Designing a minibinder for a Bacteroidota glyoxalase

The target is a glyoxalase from Bacteroidota.

Target sequence: MIKGLFETHIEVSNMEEAIAFYSNILNLELAHIDHPRRIAFLWLTPAKKAMLGLWEKPSPIQKRHFAFQCDLEFIRDSAVSWLEKNDLKPYNFLNNGSAEPMVFAWMPAIAIYFDDPDGNSLEFISMLEGQGLPELGVINYVDWLKITETIQKPT

Starting binder: SEPFTEEEKRKLARAFREYLDRRREAEANGGNPEEREEAREQLLESLRKIFPDASDDDLEKFARTFQ

Modelled complex:
């Protein structure tokens, strides 16, 4: 039975520059380089439970999307400023000109997006506590807290 | 304090979704305080339909968290 996603890959235009981005900026651990095929494999946290493959291809590359699981506290408190400090441009799912993280109310989960140097769409995501409320759609975190305190209050 | 039923939660979520949409439109139209208050009044009307036995004071307290 399937237990999770173990490995996926994205295309990058320069493997060495991509390794520097994903290892040094995003702190992923380099696992292996297949030099003949120009593929770098990186461990996701925790090590040996999931992998990202960086496949070198000529420009323009085929852009893809995936999400990194992160702590709620990081996304809520730090991710926007952390991305900006690293010269990355955070954006939200609504792509509304704000960098504010958004909540997918049906999961529920909070998320923020940014691009790698080749334009692959990356995401930091964390599950939120409580019941999903699909009719809310996508909302900001402050409204999520106010509404869920109203609807899902403890005894 | 009693938990809401699943039906009550769905109705509340729809009412808040409608409120958030009206609030967003008011902000896009210049952030007029009157338009924001109209959005809150419509939320209160929706809450009265969901909880017809609740007092207006209780519903106002309930809605006050949305500014």
């Amino acid at each position: 039975m399937i237990k999770g996603l173990f490995e996926t890959h994205i295309e990058v235009s320069n493997m060495e520059e991509a390794i520097a981005f994903y290892s040094n900026i995003l702190n992923l651990e380099l696992a292996h380089i297949d030099h003949p095929r120009r593929i770098a494999f990186l461990w996701l946290t925790p090590a040996k439970k999931a992998m990202l493959g960086l496949w070198e291809k000529p420009s323009p590359i085929q852009k893809r999307h995936f999400a990194f699981q992160c702590d709620l506290e990081f996304i809520r408190d730090s991710a926007v400023s952390w991305l900006e400090k690293n010269d990355l441009k955070p954006y939200n799912f609504l792509n509304n000109g704000s960098a504010e993280p958004m909540v997918f109310a049906w999961m529920p989960a909070i998320a923020i997006y940014f691009d790698d140097p080749d334009g692959n769409s990356l995401e930091f995501i964390s599950m939120l506590e409580g019941q999903g409320l699909p009719e809310l759609g996508v909302i900001n975190y402050v409204d999520w807290l106010k509404i869920t305190e109203t609807i899902q209050k403890p005894t | 304090s009693e938990p809401f039923t699943e039906e009550e939660k769905r109705k509340l979520a729809r009412a808040f979704r409608e409120y958030l949409d009206r609030r967003r439109e008011a902000e896009a139209n210049g952030g007029n305080p009157e338009e924001r208050e109209e959005a809150r009044e419509q939320l209160l009307e929706s809450l009265r339909k969901i909880f017809p036995d609740a007092s207006d004071d209780d519903l106002e307290k309930f809605a006050r968290t949305f500014q």

All structures and binding changes here are computed predictions, with nothing measured in the lab.

Problem: In the starting binder, Leu12 rests on target Ile151, and Phe16 on target Ile147, Thr150 and Ile151. After L12K and F16Y, how well does it bind?

Solution: Probably less well than before. Lys12 hydrogen bonds to the backbone of target Ile147, and Tyr16 to target Asp143. Both leave Ile151, suggesting that polar bonds poorly replace this hydrophobic packing.

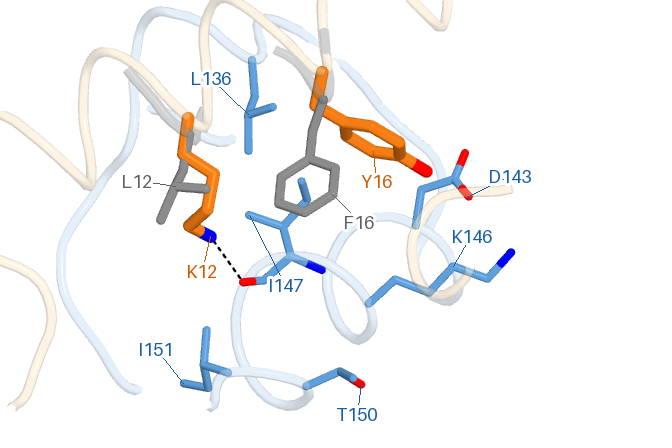
L12K and F16Y near target Ile147 and Ile151, with old side chains gray, new ones orange and target residues blue. The close-ups each come from a single predicted structure, whose polar contacts are dashed; only those that persist from model to model count as bonds in the text.

Problem: Binder Leu12 touches target Ile151, Arg17 hydrogen bonds to the target backbone at Leu136 and Val138, and Arg23 forms a salt bridge with target Asp143. Are L12W, R17F and R23Y worth making?

Solution: Probably not; binding is predicted to fall sharply. No reliable pose emerges, so we can only guess that the aromatic rings fit badly or that the arginines' bonds are missed.

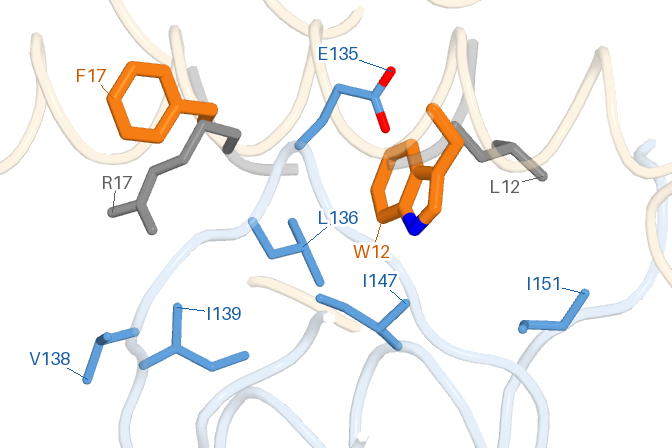
L12W and R17F near target Leu136, Val138 and Ile151.

Problem: Binder Phe16 and Phe62 both contact target Thr150, while Arg23 pairs with target Asp143. Do F16D, R23V and F62K raise, lower or preserve binding?

Solution: They lower predicted binding greatly, and the binder's placement becomes uncertain. Putting a charged aspartate against the target's isoleucines could be costly, as could losing the salt bridge.

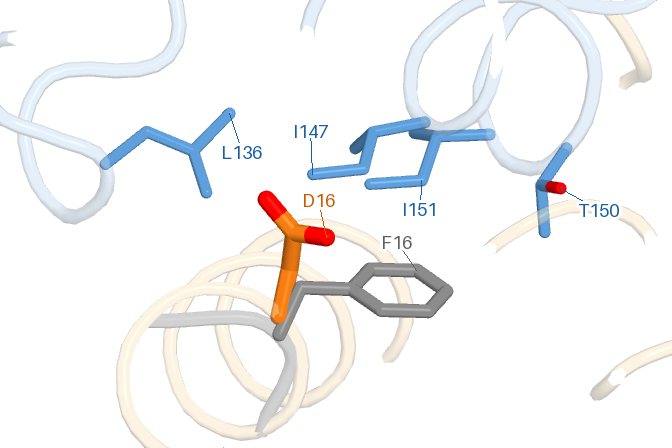
F16D, laid onto the starting pose, near target Ile147, Thr150 and Ile151.

Problem: Binder Phe4 lies against target Ile151, and Arg10 against target Glu135. Would F4Y and R10E disrupt binding?

Solution: Yes, binding is predicted to suffer. Tyr4 keeps its packing and adds a hydrogen bond to the backbone of target Lys153. Glu10, however, puts a negative charge beside Glu135, making repulsion the likelier cause.

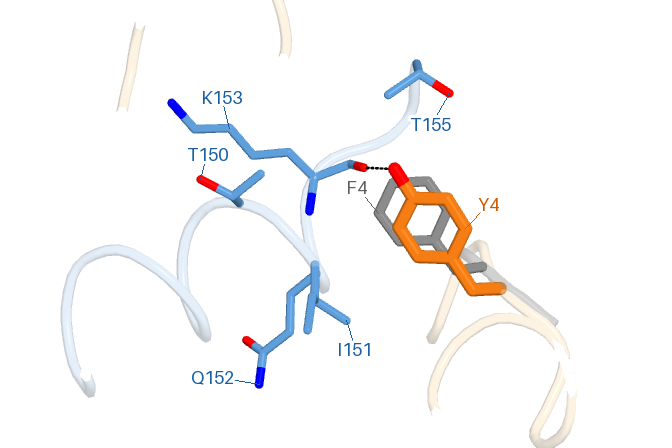
F4Y near target Ile151 and Lys153.

Problem: Binder Lys9 hydrogen bonds to target Gln131 and touches target Ile151, which Phe16 also covers. With K9V and F16I, is binding tightened or loosened?

Solution: Seemingly neither, in the prediction. Val9 only grazes the target and Ile16 retains just target Ile147, but binder Phe62 now reaches Ile151, perhaps compensating. The Gln131 bond looks dispensable.

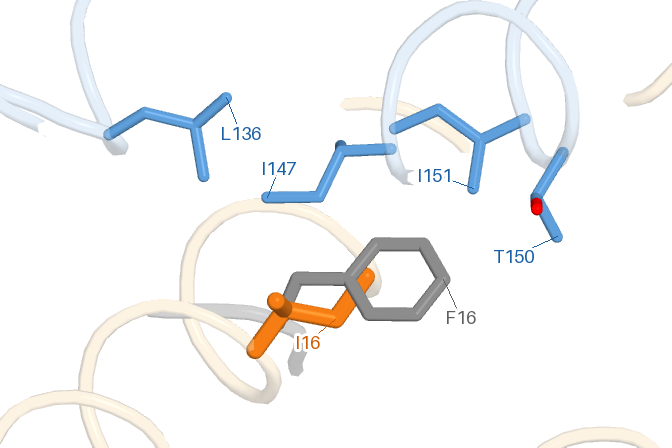
F16I near target Ile147 and Ile151.

Problem: Binder Leu12 meets target Ile151, Arg14 forms a salt bridge with target Glu135, and Phe66 leans on target Lys146 and Ile147. Is the mutant with L12H, R14N and F66W a poorer binder than the running best?

Solution: Yes, it is predicted to be far poorer. Without a dependable pose the cause is unclear, though histidine's polarity or tryptophan's bulk may disturb the packing.

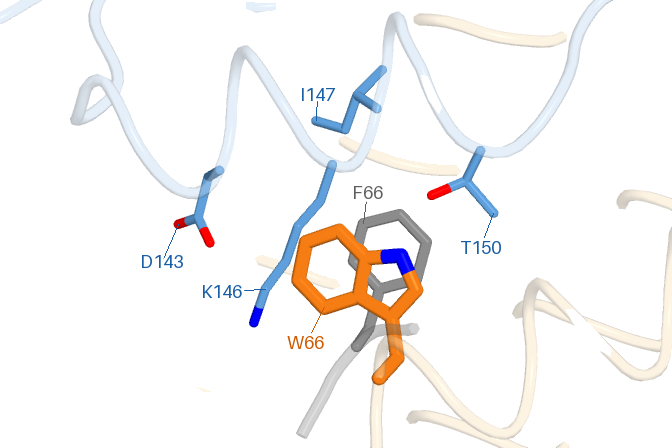
F66W near target Lys146 and Ile147.

Problem: Binder Arg14 pairs with target Glu135, and the backbone of Thr65 hydrogen bonds to target Lys146. After R14A and T65I, how well does the binder bind?

Solution: Probably about as well as before. Ala14 still touches Glu135, and Ile65 settles on target Ile147 and Thr150. The new packing may offset the lost polar bonds, or those may have mattered little.

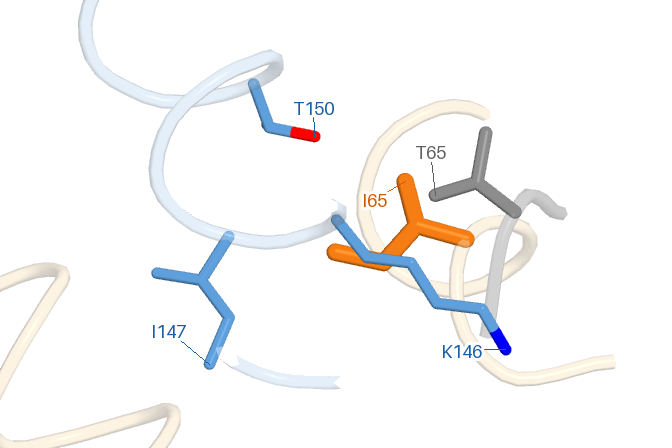
T65I near target Lys146, Ile147 and Thr150.

Problem: Binder Arg14 has its salt bridge to target Glu135, and Phe62 sits on target Thr150. Are R14I and F62R worth it?

Solution: Probably, yes. A gain in binding is predicted, and this mutant becomes the running best. Ile14 and Arg62 pack against the same partners, so the contacts don't explain the gain, but the salt bridge appears unnecessary.

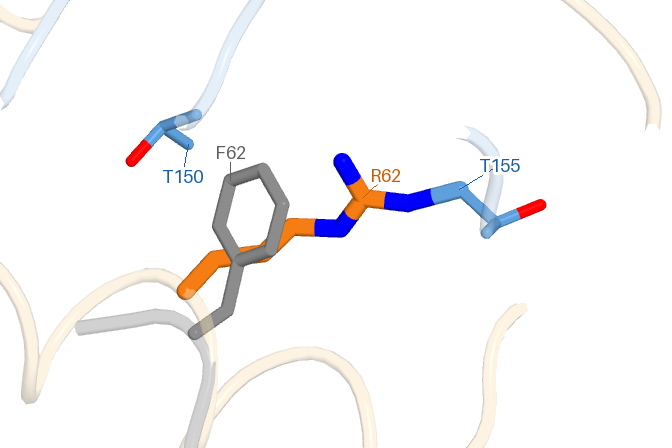
F62R near target Thr150 and Thr155.

Problem: Binder Asp58 has no consistent target contact, and Thr65 now only brushes target Lys146 and Thr150. Do D58E and T65I raise, lower or preserve binding?

Solution: They raise predicted binding, and both join the running best. Glu58 still makes no lasting contact, while Ile65 packs against Lys146 and bonds to it through its own backbone. Isoleucine may suit lysine's hydrocarbon stem, though T65I was neutral alongside R14A.

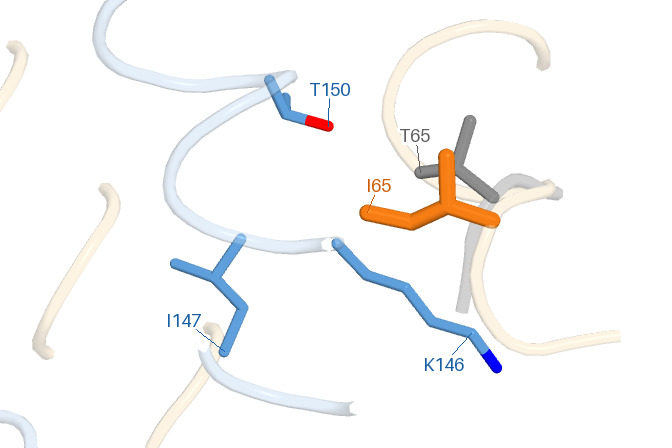
T65I beside target Lys146, with Ile147 and Thr150 nearby.

Problem: Neither Glu37, in the binder's second helix, nor Ala54, in a loop, steadily touches the target. Would E37R and A54R disrupt binding?

Solution: No, predicted binding looks undisturbed. Arg37 finds no partner and Arg54 only skims target Thr155, so both are probably too peripheral to matter.

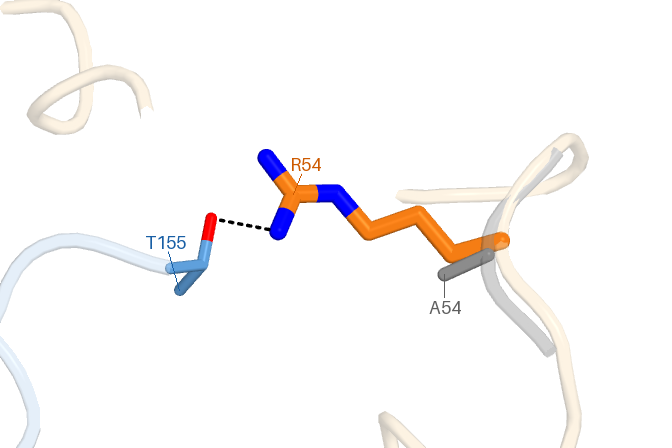
A54R near target Thr155.

Problem: Binder Lys9 bonds to target Gln131, and Arg17 to the target backbone at Leu136 and Val138. With K9Q and R17K, is binding tightened or loosened?

Solution: Loosened considerably, by the look of the prediction. Gln9 keeps only its packing on target Ile151, and Lys17 touches target Leu136 and Ile139 without either backbone bond. Losing that anchor, with little in its place, may explain the drop.

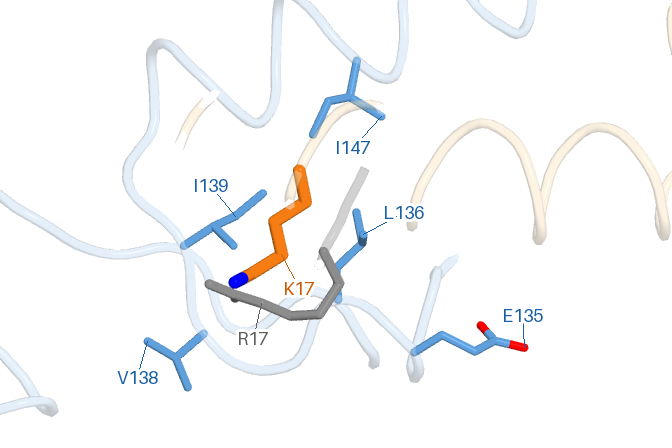
R17K near target Leu136, Val138 and Ile139.

Problem: Binder Glu6 hydrogen bonds to target Gln131, and Ile65 holds on to target Lys146. Is the mutant with E6S and I65E a poorer binder than the running best?

Solution: Yes, a poorer one is predicted. Ser6 makes no stable contact, and Glu65 bonds to target Thr150 instead of pairing with Lys146. Losing isoleucine's packing plausibly contributes.

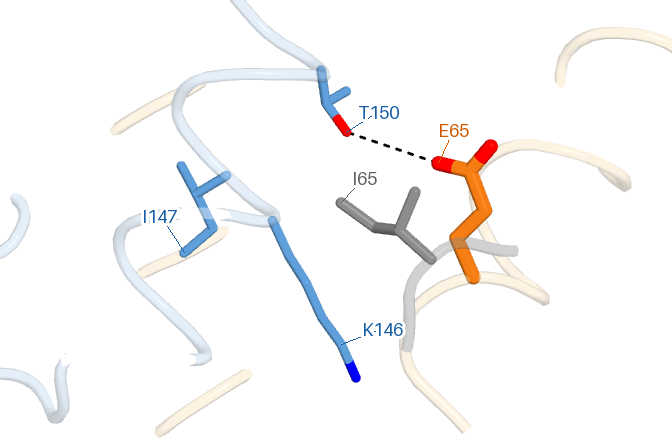
I65E near target Lys146 and Thr150.

Problem: Binder Lys9 contacts target Gln131 and Ile151, while little Ala13 touches only target Leu136. After K9Q and A13L, how well does the binder bind?

Solution: Probably about as well as before. Leu13 spreads across target Leu133, Glu135, Leu136 and Ile151. The Gln131 bonds disappear and binder Leu12 leaves Ile151, so gains and losses may cancel.

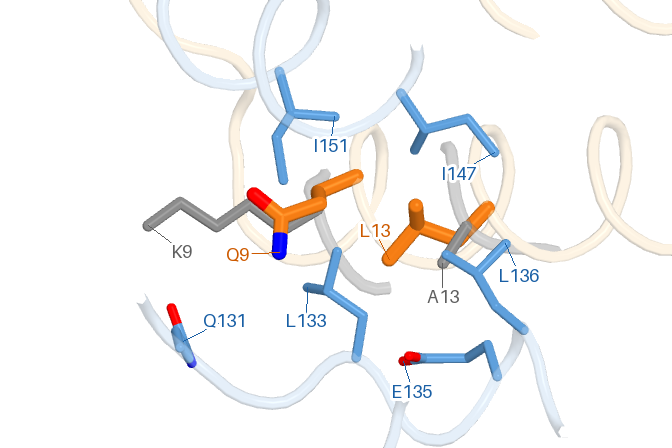
K9Q and A13L near target Gln131, Leu133, Leu136 and Ile151.

Problem: Binder Ser1 hydrogen bonds to the backbone of target Thr155, and Arg23 pairs with target Asp143. Are S1N and R23H worth trying?

Solution: Probably not; predicted binding falls steeply. Asn1 barely reaches target Pro154, and His23, shorter than arginine and mostly uncharged, loses Asp143. Binder Arg24 takes over the salt bridge, apparently without making up for the losses.

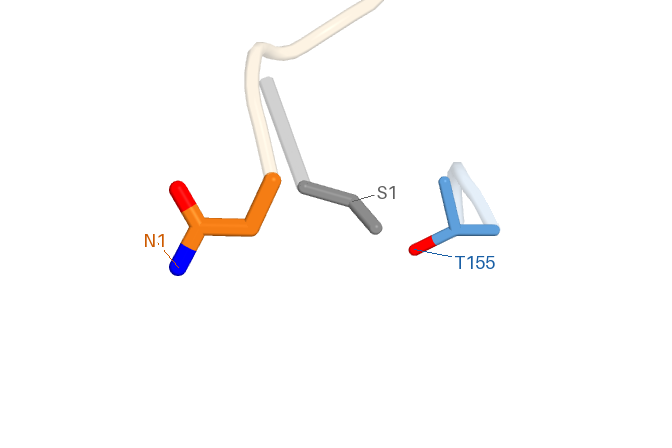
S1N near target Thr155.

Problem: Binder Leu12 rests on target Ile151, and Arg23 reaches target Asp143. Do L12F and R23N raise, lower or preserve binding?

Solution: They lower it in the prediction. Phe12 covers target Ile147, Thr150 and Ile151, but binder Phe16 loses the latter two, so the rings may compete. Neutral Asn23 also gives up the salt bridge.

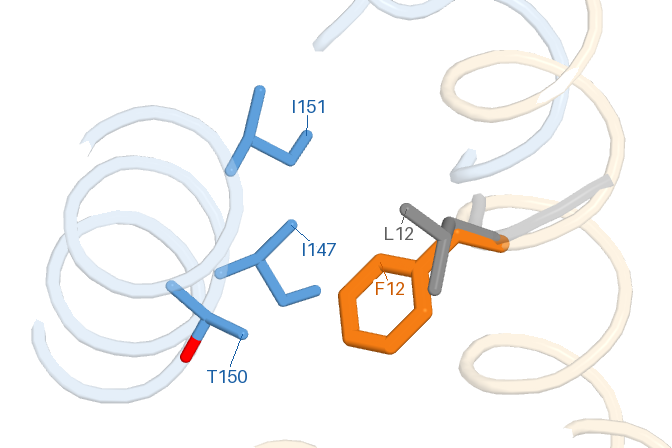
L12F near target Ile147, Thr150 and Ile151.

Problem: Binder Leu20 lies on target Ile139 and Asp143, Ile65 on target Lys146, and Phe66 on target Ile147. Would L20K, I65S and F66V disrupt binding?

Solution: Yes, predicted binding is badly disrupted, with no convincing pose. Each side chain becomes smaller or more polar, which probably strips away too much hydrophobic surface.

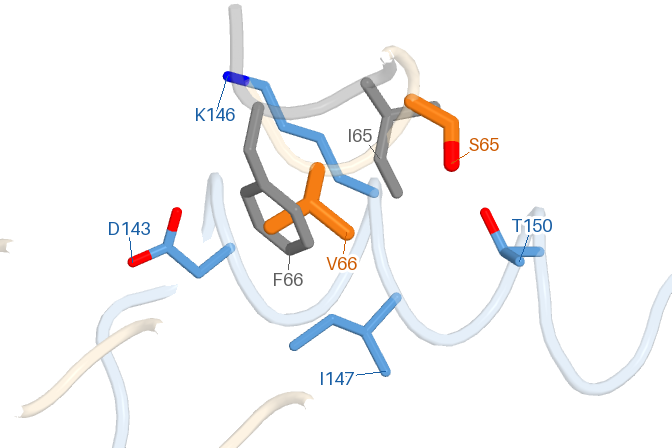
I65S and F66V, laid onto the running best's pose, near target Lys146 and Ile147.

Problem: Binder Glu6 bonds to target Gln131, Phe16 covers target Ile147, Thr150 and Ile151, and Ile65 meets target Lys146. With E6R, F16Y and I65M, is binding tightened or loosened?

Solution: Much loosened, going by the prediction. Tyr16 keeps its partners, but Arg6 hardly touches Gln131 and Met65 moves to target Lys153. Binder Arg17 also loses target Val138, so the damage may be distributed.

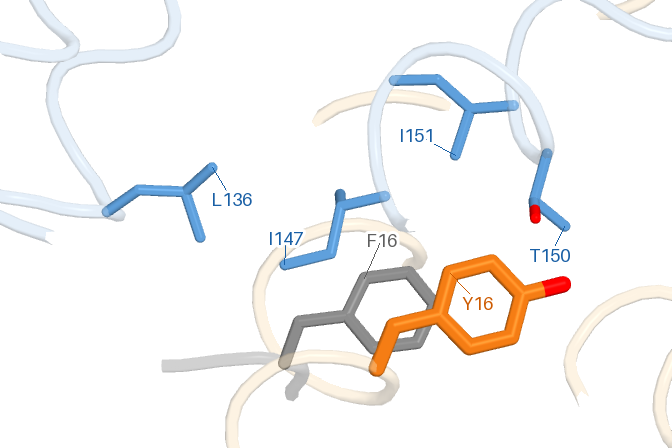
F16Y near target Ile147, Thr150 and Ile151.

Problem: Binder Phe16 reaches target Ile151, Leu20 target Ile139 and Asp143, and Ile65 target Lys146. Is the mutant with F16L, L20A and I65H a poorer binder than the running best?

Solution: Yes, it is expected to be poorer. Leu16 loses Ile151, Ala20 barely meets Asp143, and His65 only brushes target Thr155. Binder Arg23's salt bridge goes too, perhaps because thinner packing lets the helix shift.

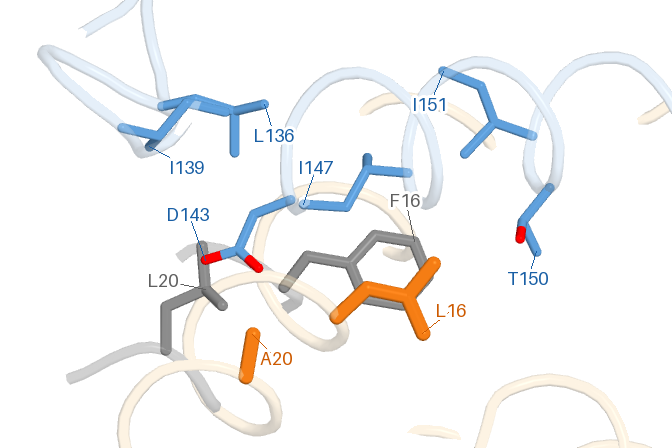
F16L and L20A near target Ile139, Asp143 and Ile151.

Problem: Binder Ala13 touches target Leu136, Arg17 bonds to the target backbone at Leu136 and Val138, and Gln67 has no regular partner. After A13L, R17K and Q67D, how well does the binder bind?

Solution: Probably better than before, and all three are kept. Leu13 spans target Leu133, Glu135, Leu136 and Ile151, Lys17 keeps the Leu136 bond, and Asp67 grazes target Lys146, which now bonds to binder Phe66's backbone. A13L and R17K each brought no gain alongside K9Q, so the combination may be what matters.

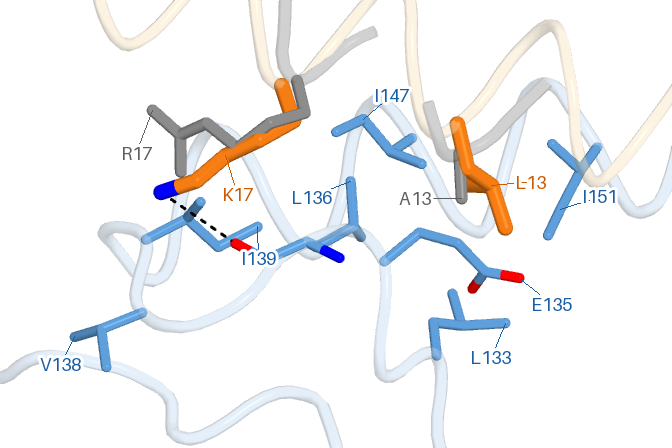
A13L and R17K near target Leu133, Glu135, Leu136 and Ile151.

That mutant is the overall best, predicted to bind far better than the start and with a confidently modelled interface. It carries A13L, R14I, R17K, D58E, F62R, T65I and Q67D.

Final binder: SEPFTEEEKRKLLIAFKEYLDRRREAEANGGNPEEREEAREQLLESLRKIFPDASDDELEKRARIFD

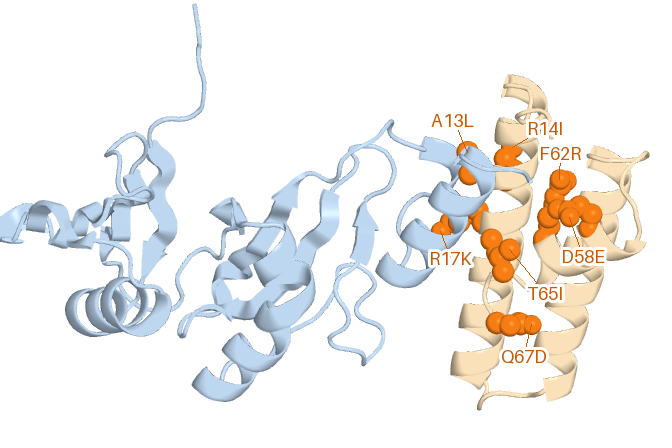
The final complex, with the target pale blue, the binder pale orange and side chains changed from the start as orange spheres.

The predictions favor a binder that covers the target's hydrophobic residues. On the binder's first helix, that means Leu13 against target Leu133, Leu136 and Ile151, a large nonpolar residue at 16 on target Ile147, and Leu20 on target Ile139. From the binder's loops, Phe4 covers target Ile151, while Ile65 and Phe66 cover target Lys146 and Ile147.

The favored polar contacts are binder Arg23's salt bridge to target Asp143 and a basic residue at 17 that bonds to the backbone of target Leu136. Hydrogen bonds to target Gln131 and a salt bridge to target Glu135 appear optional.

The predictions discourage an acid at binder position 10, polar or smaller residues at 20 and 65, tyrosine or aspartate at 16, and replacing Leu12 or Arg23. Since every mutant combined mutations, these preferences for individual positions remain inferences.